Interviewer: What kind of surface does the binder cover?

Designer: A patch of loops, with adjoining strands and a little helix, on an mRNA interferase from Chloroflexota. The structures and all effects on binding are computed estimates, untested by experiment.

Interviewer: The target sequence is: MARAPLRGEVWTVDLSPTRGDEQDLIRPAVVISSDSFNRSAAGLVMVLPVTRTRREIPFHVEVRPPEGGLRSTSYVLCDQIRTVAKERLGARRGEIAAMTMNRVAERLRVLLEL

The starting antibody Fv is: VH: EVQLQQSGPVLVKPGASVKISCKASGYTFTDYNMHWVRQSNGKSLEWIGRIIPYSGSTSYKHNFKDKASLTVDKSSSTAYMELHSLTSEDSAVYYCARRHLDYWGQGTTLTVSS VL: QAVVTQESALTTSPGETVTLTCRSSTGAVDDDLPANWVQEKPDHLFTGLIAGNTIRLPGVPARFSGSLIGDKAALTITGAQTEDEAIYFCALFSPDTIVFGGGTKLTVL

Designer: Numbering is sequential along each chain. Binder residues carry HC or LC, for heavy or light chain, and unlabelled residues are the target's. Each trial is compared with the reference, the best design so far. Initially that is the starting Fv, which has no reliable modelled placement on the target.

Interviewer: Do serine in place of LC Asp30 and valine in place of LC Thr97 do anything to binding?

Designer: Yes, they are predicted to weaken it. CDR-L1 loses a negative charge and CDR-L3 a hydroxyl, but with neither design placed reliably, contacts cannot explain the result.

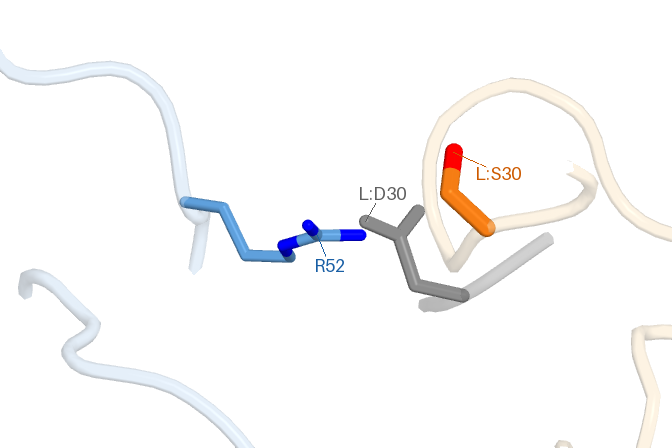
Serine in place of LC Asp30 near target Arg52, with the old side chain gray, the new one orange and target residues blue. Here and below, any dashes link polar atoms that lie close in one sampled model; a bond that most other predictions lack is treated as absent in the text.

Interviewer: Is binding lower or higher with asparagine in place of HC Ser55 and tyrosine in place of LC Asp31?

Designer: Lower, by prediction. CDR-H2 gains an amide and CDR-L1 trades an acid for an aromatic ring, and the placement stays uncertain.

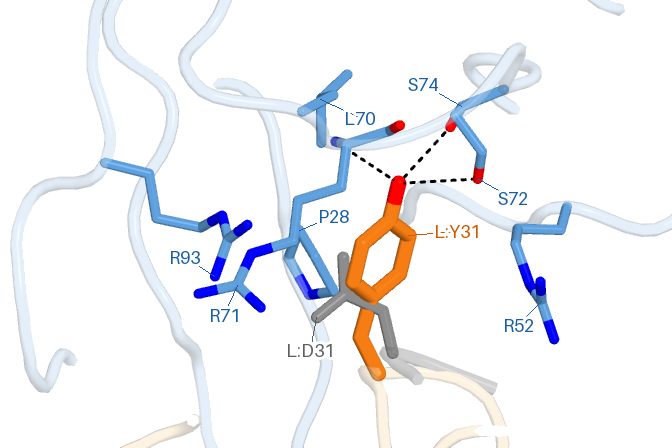
Tyrosine in place of LC Asp31, with target Pro28, Arg52, Arg71 and Arg93.

Interviewer: With asparagine in place of LC Asp32 and glycine in place of LC Ser94, how does affinity compare?

Designer: Its predicted affinity falls short of the reference. Another CDR-L1 charge goes, and glycine may loosen CDR-L3. Again there are no dependable contacts to read, and the starting design stays.

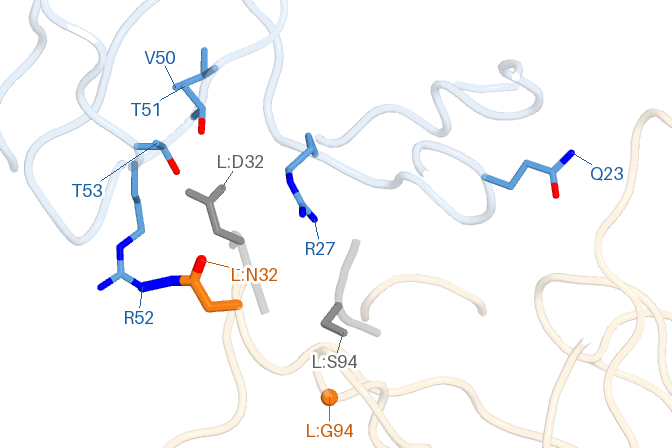
Asparagine in place of LC Asp32 and glycine in place of LC Ser94, with target Gln23, Arg27 and Arg52.

Interviewer: Is glutamine in place of LC Pro34, with aspartate in place of LC Thr54, a gain-of-binding variant?

Designer: Yes, it gains predicted binding and becomes the reference. A defined complex now appears. In CDR-L1, LC Gln34 rests against Leu25 and Ile26 and hydrogen-bonds to the Ile26 backbone, something proline has no donor for. In CDR-L2, LC Asp54 lies against Ala91 and forms a salt bridge with Arg93. Either mutation could be responsible.

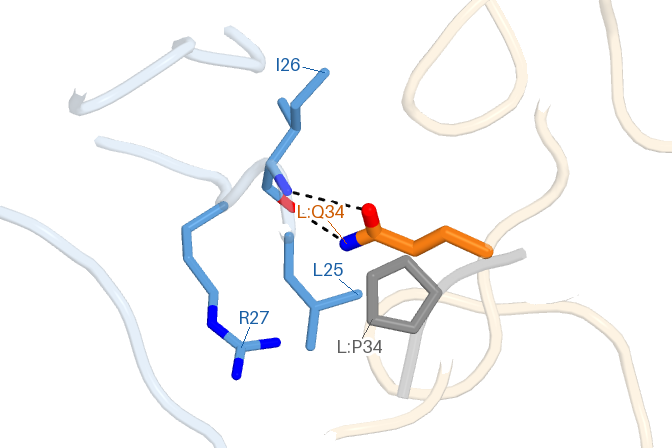
Glutamine in place of LC Pro34, with target Leu25, Ile26 and Arg27.

Interviewer: Does anything happen to binding with serine in place of HC His100 and alanine in place of LC Pro95?

Designer: Yes, it weakens in the model, and the placement becomes uncertain. In the reference, HC His100 in CDR-H3 hydrogen-bonds to Asp14 and leans on Ile26, while LC Pro95 in CDR-L3 touches Leu25. The smaller replacements probably cannot fill those spaces.

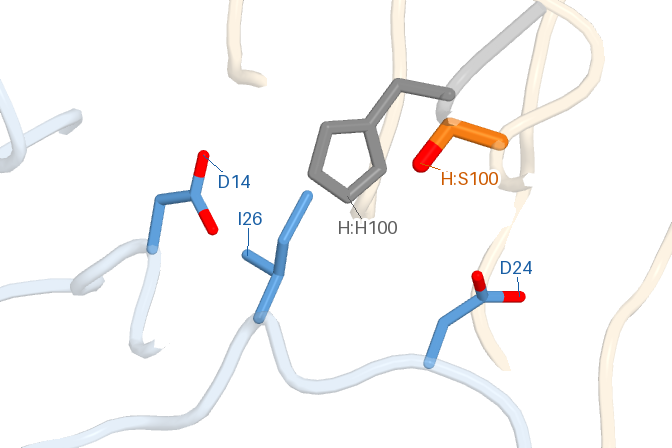
Serine in place of HC His100, with target Asp14, Asp24 and Ile26.

Interviewer: Is binding lower or higher after phenylalanine in place of HC Tyr54 and glutamate in place of LC Asp32?

Designer: Neither; it is predicted to be essentially the same, so the reference stays. The CDR-H2 ring loses its contact with Arg19. LC Asp32 forms salt bridges with Arg27 and Arg52, whereas glutamate keeps the Arg27 bridge and simply rests against Arg52. LC Asp54 also loses its bridge to Arg93. Retaining the acid may be why the change is tolerated.

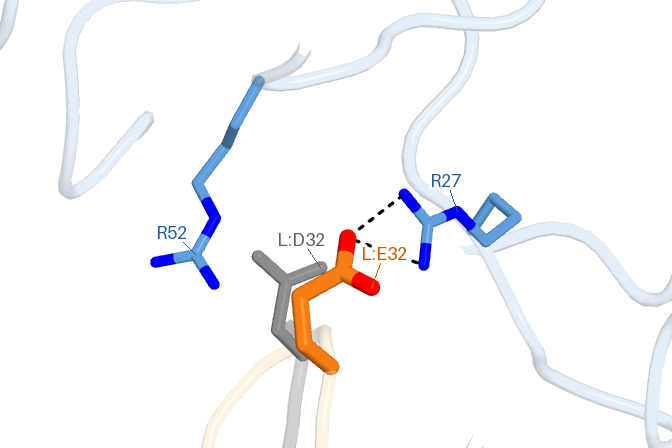
Glutamate in place of LC Asp32, with target Arg27 and Arg52.

Interviewer: How does leucine in place of HC Asn33, with lysine in place of LC Pro95, compare in affinity?

Designer: It outperforms the reference by a large predicted margin, and both mutations carry forward. The direct contacts hardly explain it. In CDR-H1, leucine gives up asparagine's hydrogen bond to Asp24 and only grazes that residue. The lysine brushes Gln23, losing proline's contact with Leu25. Elsewhere, HC Arg99 gains a hydrogen bond to the Pro17 backbone, HC Ile52 meets Gly20 and LC Asp54 meets Thr12. The loops may settle better, and a positive charge may suit the acidic stretch holding Asp21, Glu22 and Asp24.

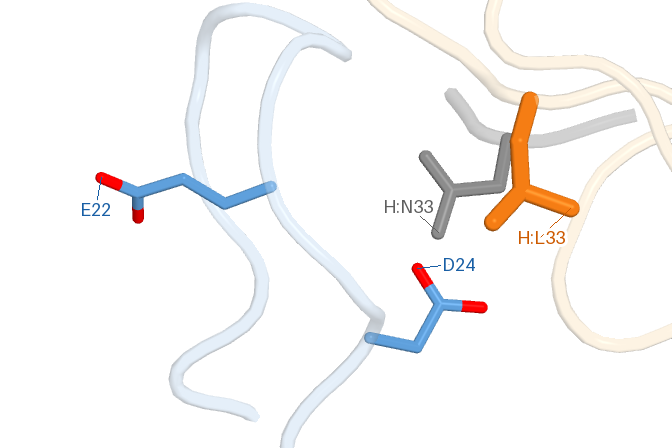
Leucine in place of HC Asn33, with target Glu22 and Asp24.

Interviewer: Should threonine in place of LC Asp30, with aspartate in place of LC Lys95, count as gaining binding?

Designer: No, the predicted loss is large, and no dependable placement remains. Threonine cannot reproduce the salt bridge from LC Asp30 to Arg52, and the new aspartate may be repelled by that acidic stretch.

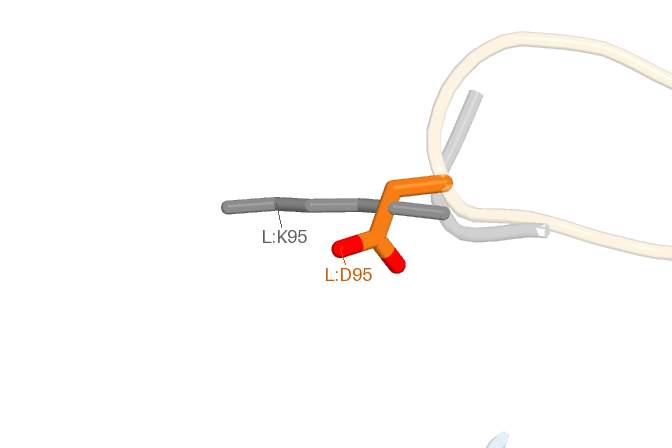
Aspartate in place of LC Lys95, laid onto the earlier design's pose, with no target residue close enough to draw.

Interviewer: Do aspartate in place of HC His100 and asparagine in place of LC Asp30 affect binding?

Designer: Yes, they greatly weaken it in the prediction, leaving the complex undefined. The histidine sits against Asp14, Asp24 and Ile26, so an acid there would face like charges. Asparagine keeps the shape of LC Asp30 but lacks the charge that pairs with Arg52.

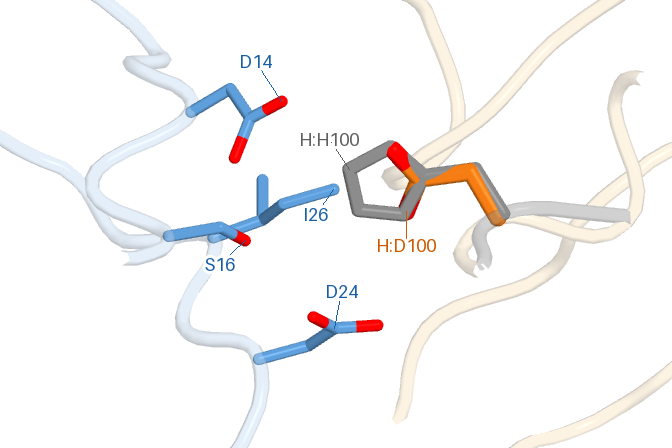
Aspartate in place of HC His100, laid onto the earlier design's pose, with target Asp14, Ser16, Asp24 and Ile26.

Interviewer: Is binding lower or higher with aspartate in place of HC Ile52 and isoleucine in place of LC Asp32?

Designer: Much lower, as modelled. HC Ile52 in CDR-H2 lies against Gly20 and Asp21, but aspartate only skims Gly20, perhaps repelled by Asp21. LC Ile32 still touches Arg52, yet the salt bridges to Arg27 and Arg52 are gone. Touching an arginine seems a poor substitute for pairing with its charge.

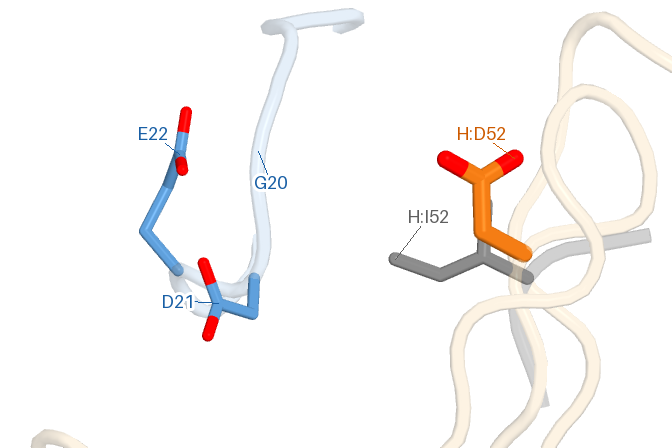
Aspartate in place of HC Ile52, with target Gly20, Asp21 and Glu22.

Interviewer: Where does affinity stand with glutamate in place of HC Asp31 and glutamine in place of LC Asp54?

Designer: It is expected to fall short of the reference. The longer CDR-H1 acid loses most of its contact with Thr18. LC Asp54 hydrogen-bonds to Thr12 and the Ala91 backbone, while glutamine merely brushes Ala91 and Arg93. That spot may need a short acid. A new hydrogen bond from HC His35 to Asp24 does not make up the difference.

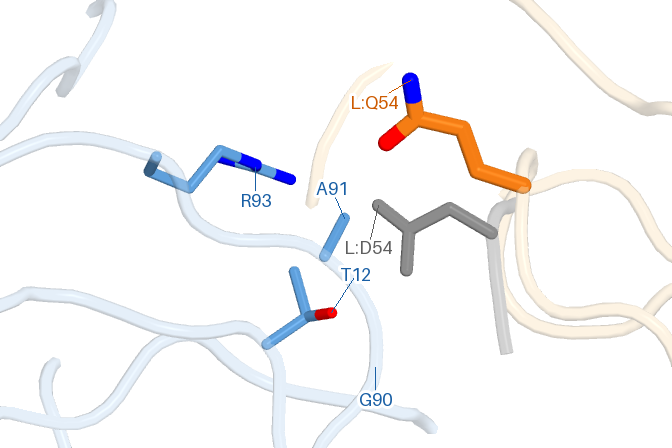
Glutamine in place of LC Asp54, with target Thr12, Gly90, Ala91 and Arg93.

Interviewer: Is phenylalanine in place of LC Asp31, with glutamine in place of LC Asp32, a gain-of-binding variant?

Designer: No, it loses heavily in predicted binding and cannot be placed with confidence. LC Asp31 pairs with Arg93, touches Pro28 and makes a backbone hydrogen bond to Arg27, while LC Asp32 pairs with Arg27 and Arg52. Neutral replacements probably leave this arginine cluster short of partners.

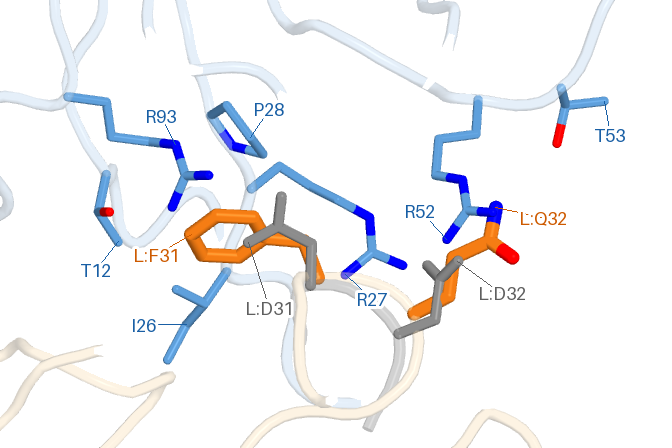
Phenylalanine in place of LC Asp31 and glutamine in place of LC Asp32, with target Arg27, Pro28, Arg52 and Arg93.

Interviewer: Do leucine in place of LC Ile55 and lysine in place of LC Asp96 change binding at all?

Designer: Yes, they are predicted to strengthen it, making this the new reference. In CDR-L2, isoleucine touches Thr12, Asp14, Ile26 and Gly90, whereas leucine keeps only Gly90. In CDR-L3, the aspartate has no lasting contact and the lysine just reaches Gln23. Meanwhile HC Arg99 gains a hydrogen bond to Ser16, LC Gln34 and LC Phe93 settle against Leu25, and HC Ile52 leaves the target. That rearrangement might help, as might the charge reversal near the acidic stretch, but the mutations cannot be separated.

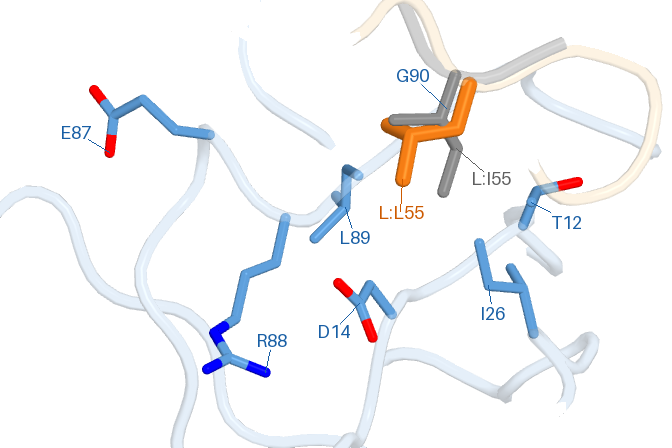
Leucine in place of LC Ile55, with target Thr12, Asp14, Ile26 and Gly90.

Interviewer: Is binding lower or higher after tyrosine in place of HC Asp31 and valine in place of LC Asp54?

Designer: Far lower, the model suggests. The tyrosine reaches Pro17 from a position with no stable contact in the reference. Valine lies against Gly90 and Ala91, but its side chain cannot hydrogen-bond to Thr12 or the Ala91 backbone, which again points to a need for aspartate. LC Leu68 and LC Gly70 in the framework also lose hold of Arg71.

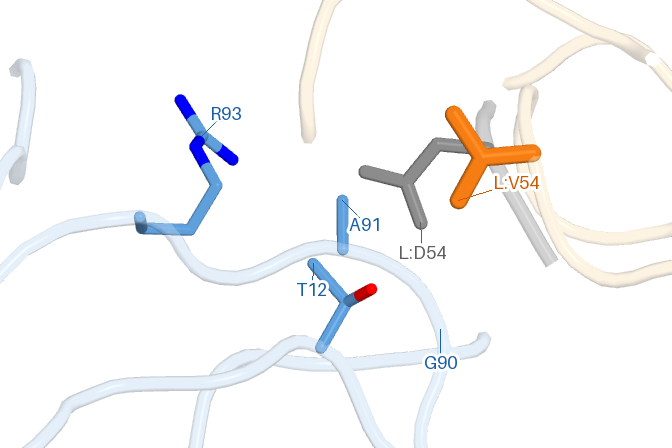
Valine in place of LC Asp54, with target Thr12, Gly90, Ala91 and Arg93.

Interviewer: How does methionine in place of LC Ser94, with histidine in place of LC Ile98, compare in affinity?

Designer: It falls far short of the reference in the prediction. Both original CDR-L3 residues lightly touch Gln23, and the serine also Leu25, while neither replacement keeps a contact. The damage may be indirect, through loop shape, since HC Arg99 loses its salt bridge to Asp24 and its hydrogen bond to Ser16.

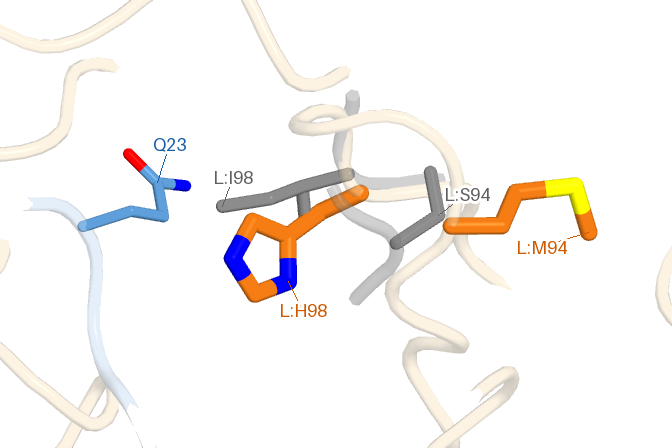
Methionine in place of LC Ser94 and histidine in place of LC Ile98, with target Gln23.

Interviewer: Should leucine in place of HC Ile52, with arginine in place of LC Leu55, count as gaining binding?

Designer: No, computed binding drops sharply despite new contacts. HC Leu52 reaches Pro17, where isoleucine has no lasting partner. LC Arg55 leaves Gly90 for Ile26 and Arg88, hydrogen-bonding to the backbone of Glu87 and Arg88. However, LC Asp54 loses Thr12, though it gains a bridge to Arg93. A long positive side chain beside Arg88 may cost more than it gains.

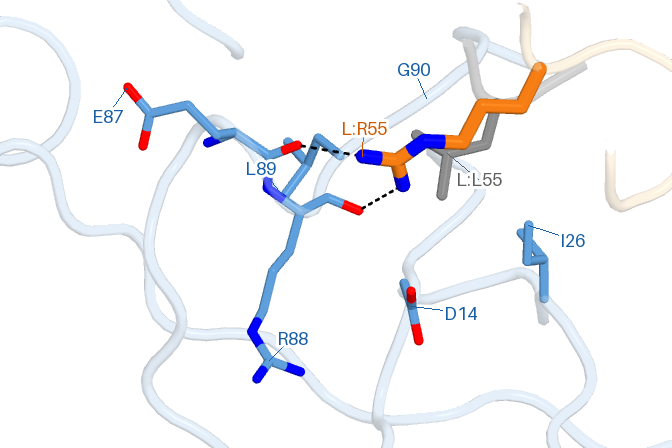
Arginine in place of LC Leu55, with target Ile26, Glu87, Arg88 and Gly90.

Interviewer: Do arginine in place of HC His100 and tyrosine in place of LC Ser94 do anything to binding?

Designer: Yes, they are expected to weaken it. Arginine forms salt bridges with Asp14 and Asp24 and a hydrogen bond to Ser16, but gives up histidine's contact with Ile26. The tyrosine loses serine's light touch on Gln23 and Leu25. The binder shifts, pulling HC Leu33 off Gln23 and Asp24 and HC Arg99 out of its Ser16 hydrogen bond. Either larger side chain may disturb the fit.

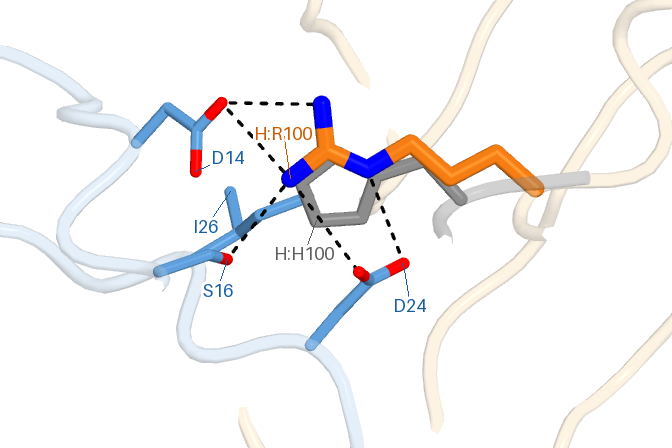
Arginine in place of HC His100, with target Asp14, Ser16, Asp24 and Ile26.

Interviewer: Which design comes out best overall?

Designer: The one combining HC Leu33 with LC Gln34, Asp54, Leu55, Lys95 and Lys96. It is predicted to bind far better than the start, with a confidently modelled interface.

Its sequence is: VH: EVQLQQSGPVLVKPGASVKISCKASGYTFTDYLMHWVRQSNGKSLEWIGRIIPYSGSTSYKHNFKDKASLTVDKSSSTAYMELHSLTSEDSAVYYCARRHLDYWGQGTTLTVSS VL: QAVVTQESALTTSPGETVTLTCRSSTGAVDDDLQANWVQEKPDHLFTGLIAGNDLRLPGVPARFSGSLIGDKAALTITGAQTEDEAIYFCALFSKKTIVFGGGTKLTVL

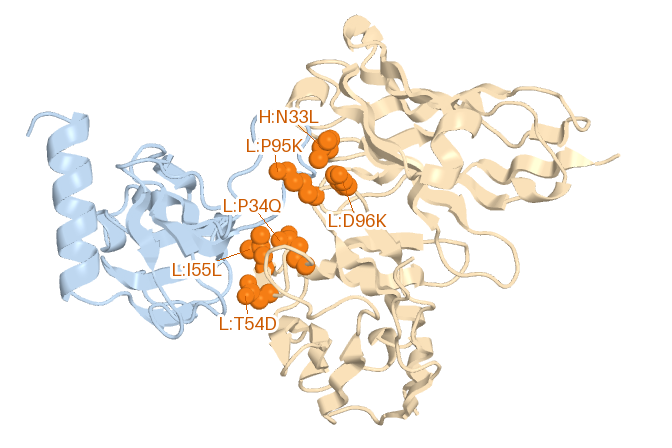
The final complex, with the target pale blue, the binder pale orange and side chains that differ from the start as orange spheres.

Interviewer: So what does this target want from a binder?

Designer: Mutations come in pairs here, so individual preferences are inferences. The predictions favor acids at LC positions 30, 31 and 32, facing Arg27, Arg52 and Arg93, and a short acid at LC 54 for Thr12 and the Ala91 backbone. They favor LC Gln34 bonding to the Ile26 backbone, with LC Phe93 against Leu25 and LC Leu55 against Gly90. The acidic side is best met by HC Arg99 at Asp24 and Ser16, HC His100 at Asp14 and Ile26, and HC Leu33 at Gln23 and Asp24, with lysines nearby at LC 95 and 96.

They disfavor neutralizing the CDR-L1 acids, adding acids near the target's own, replacing HC His100 or LC Ser94, and putting arginine at LC 55. Extra contacts count for little in these models when the surrounding fit suffers.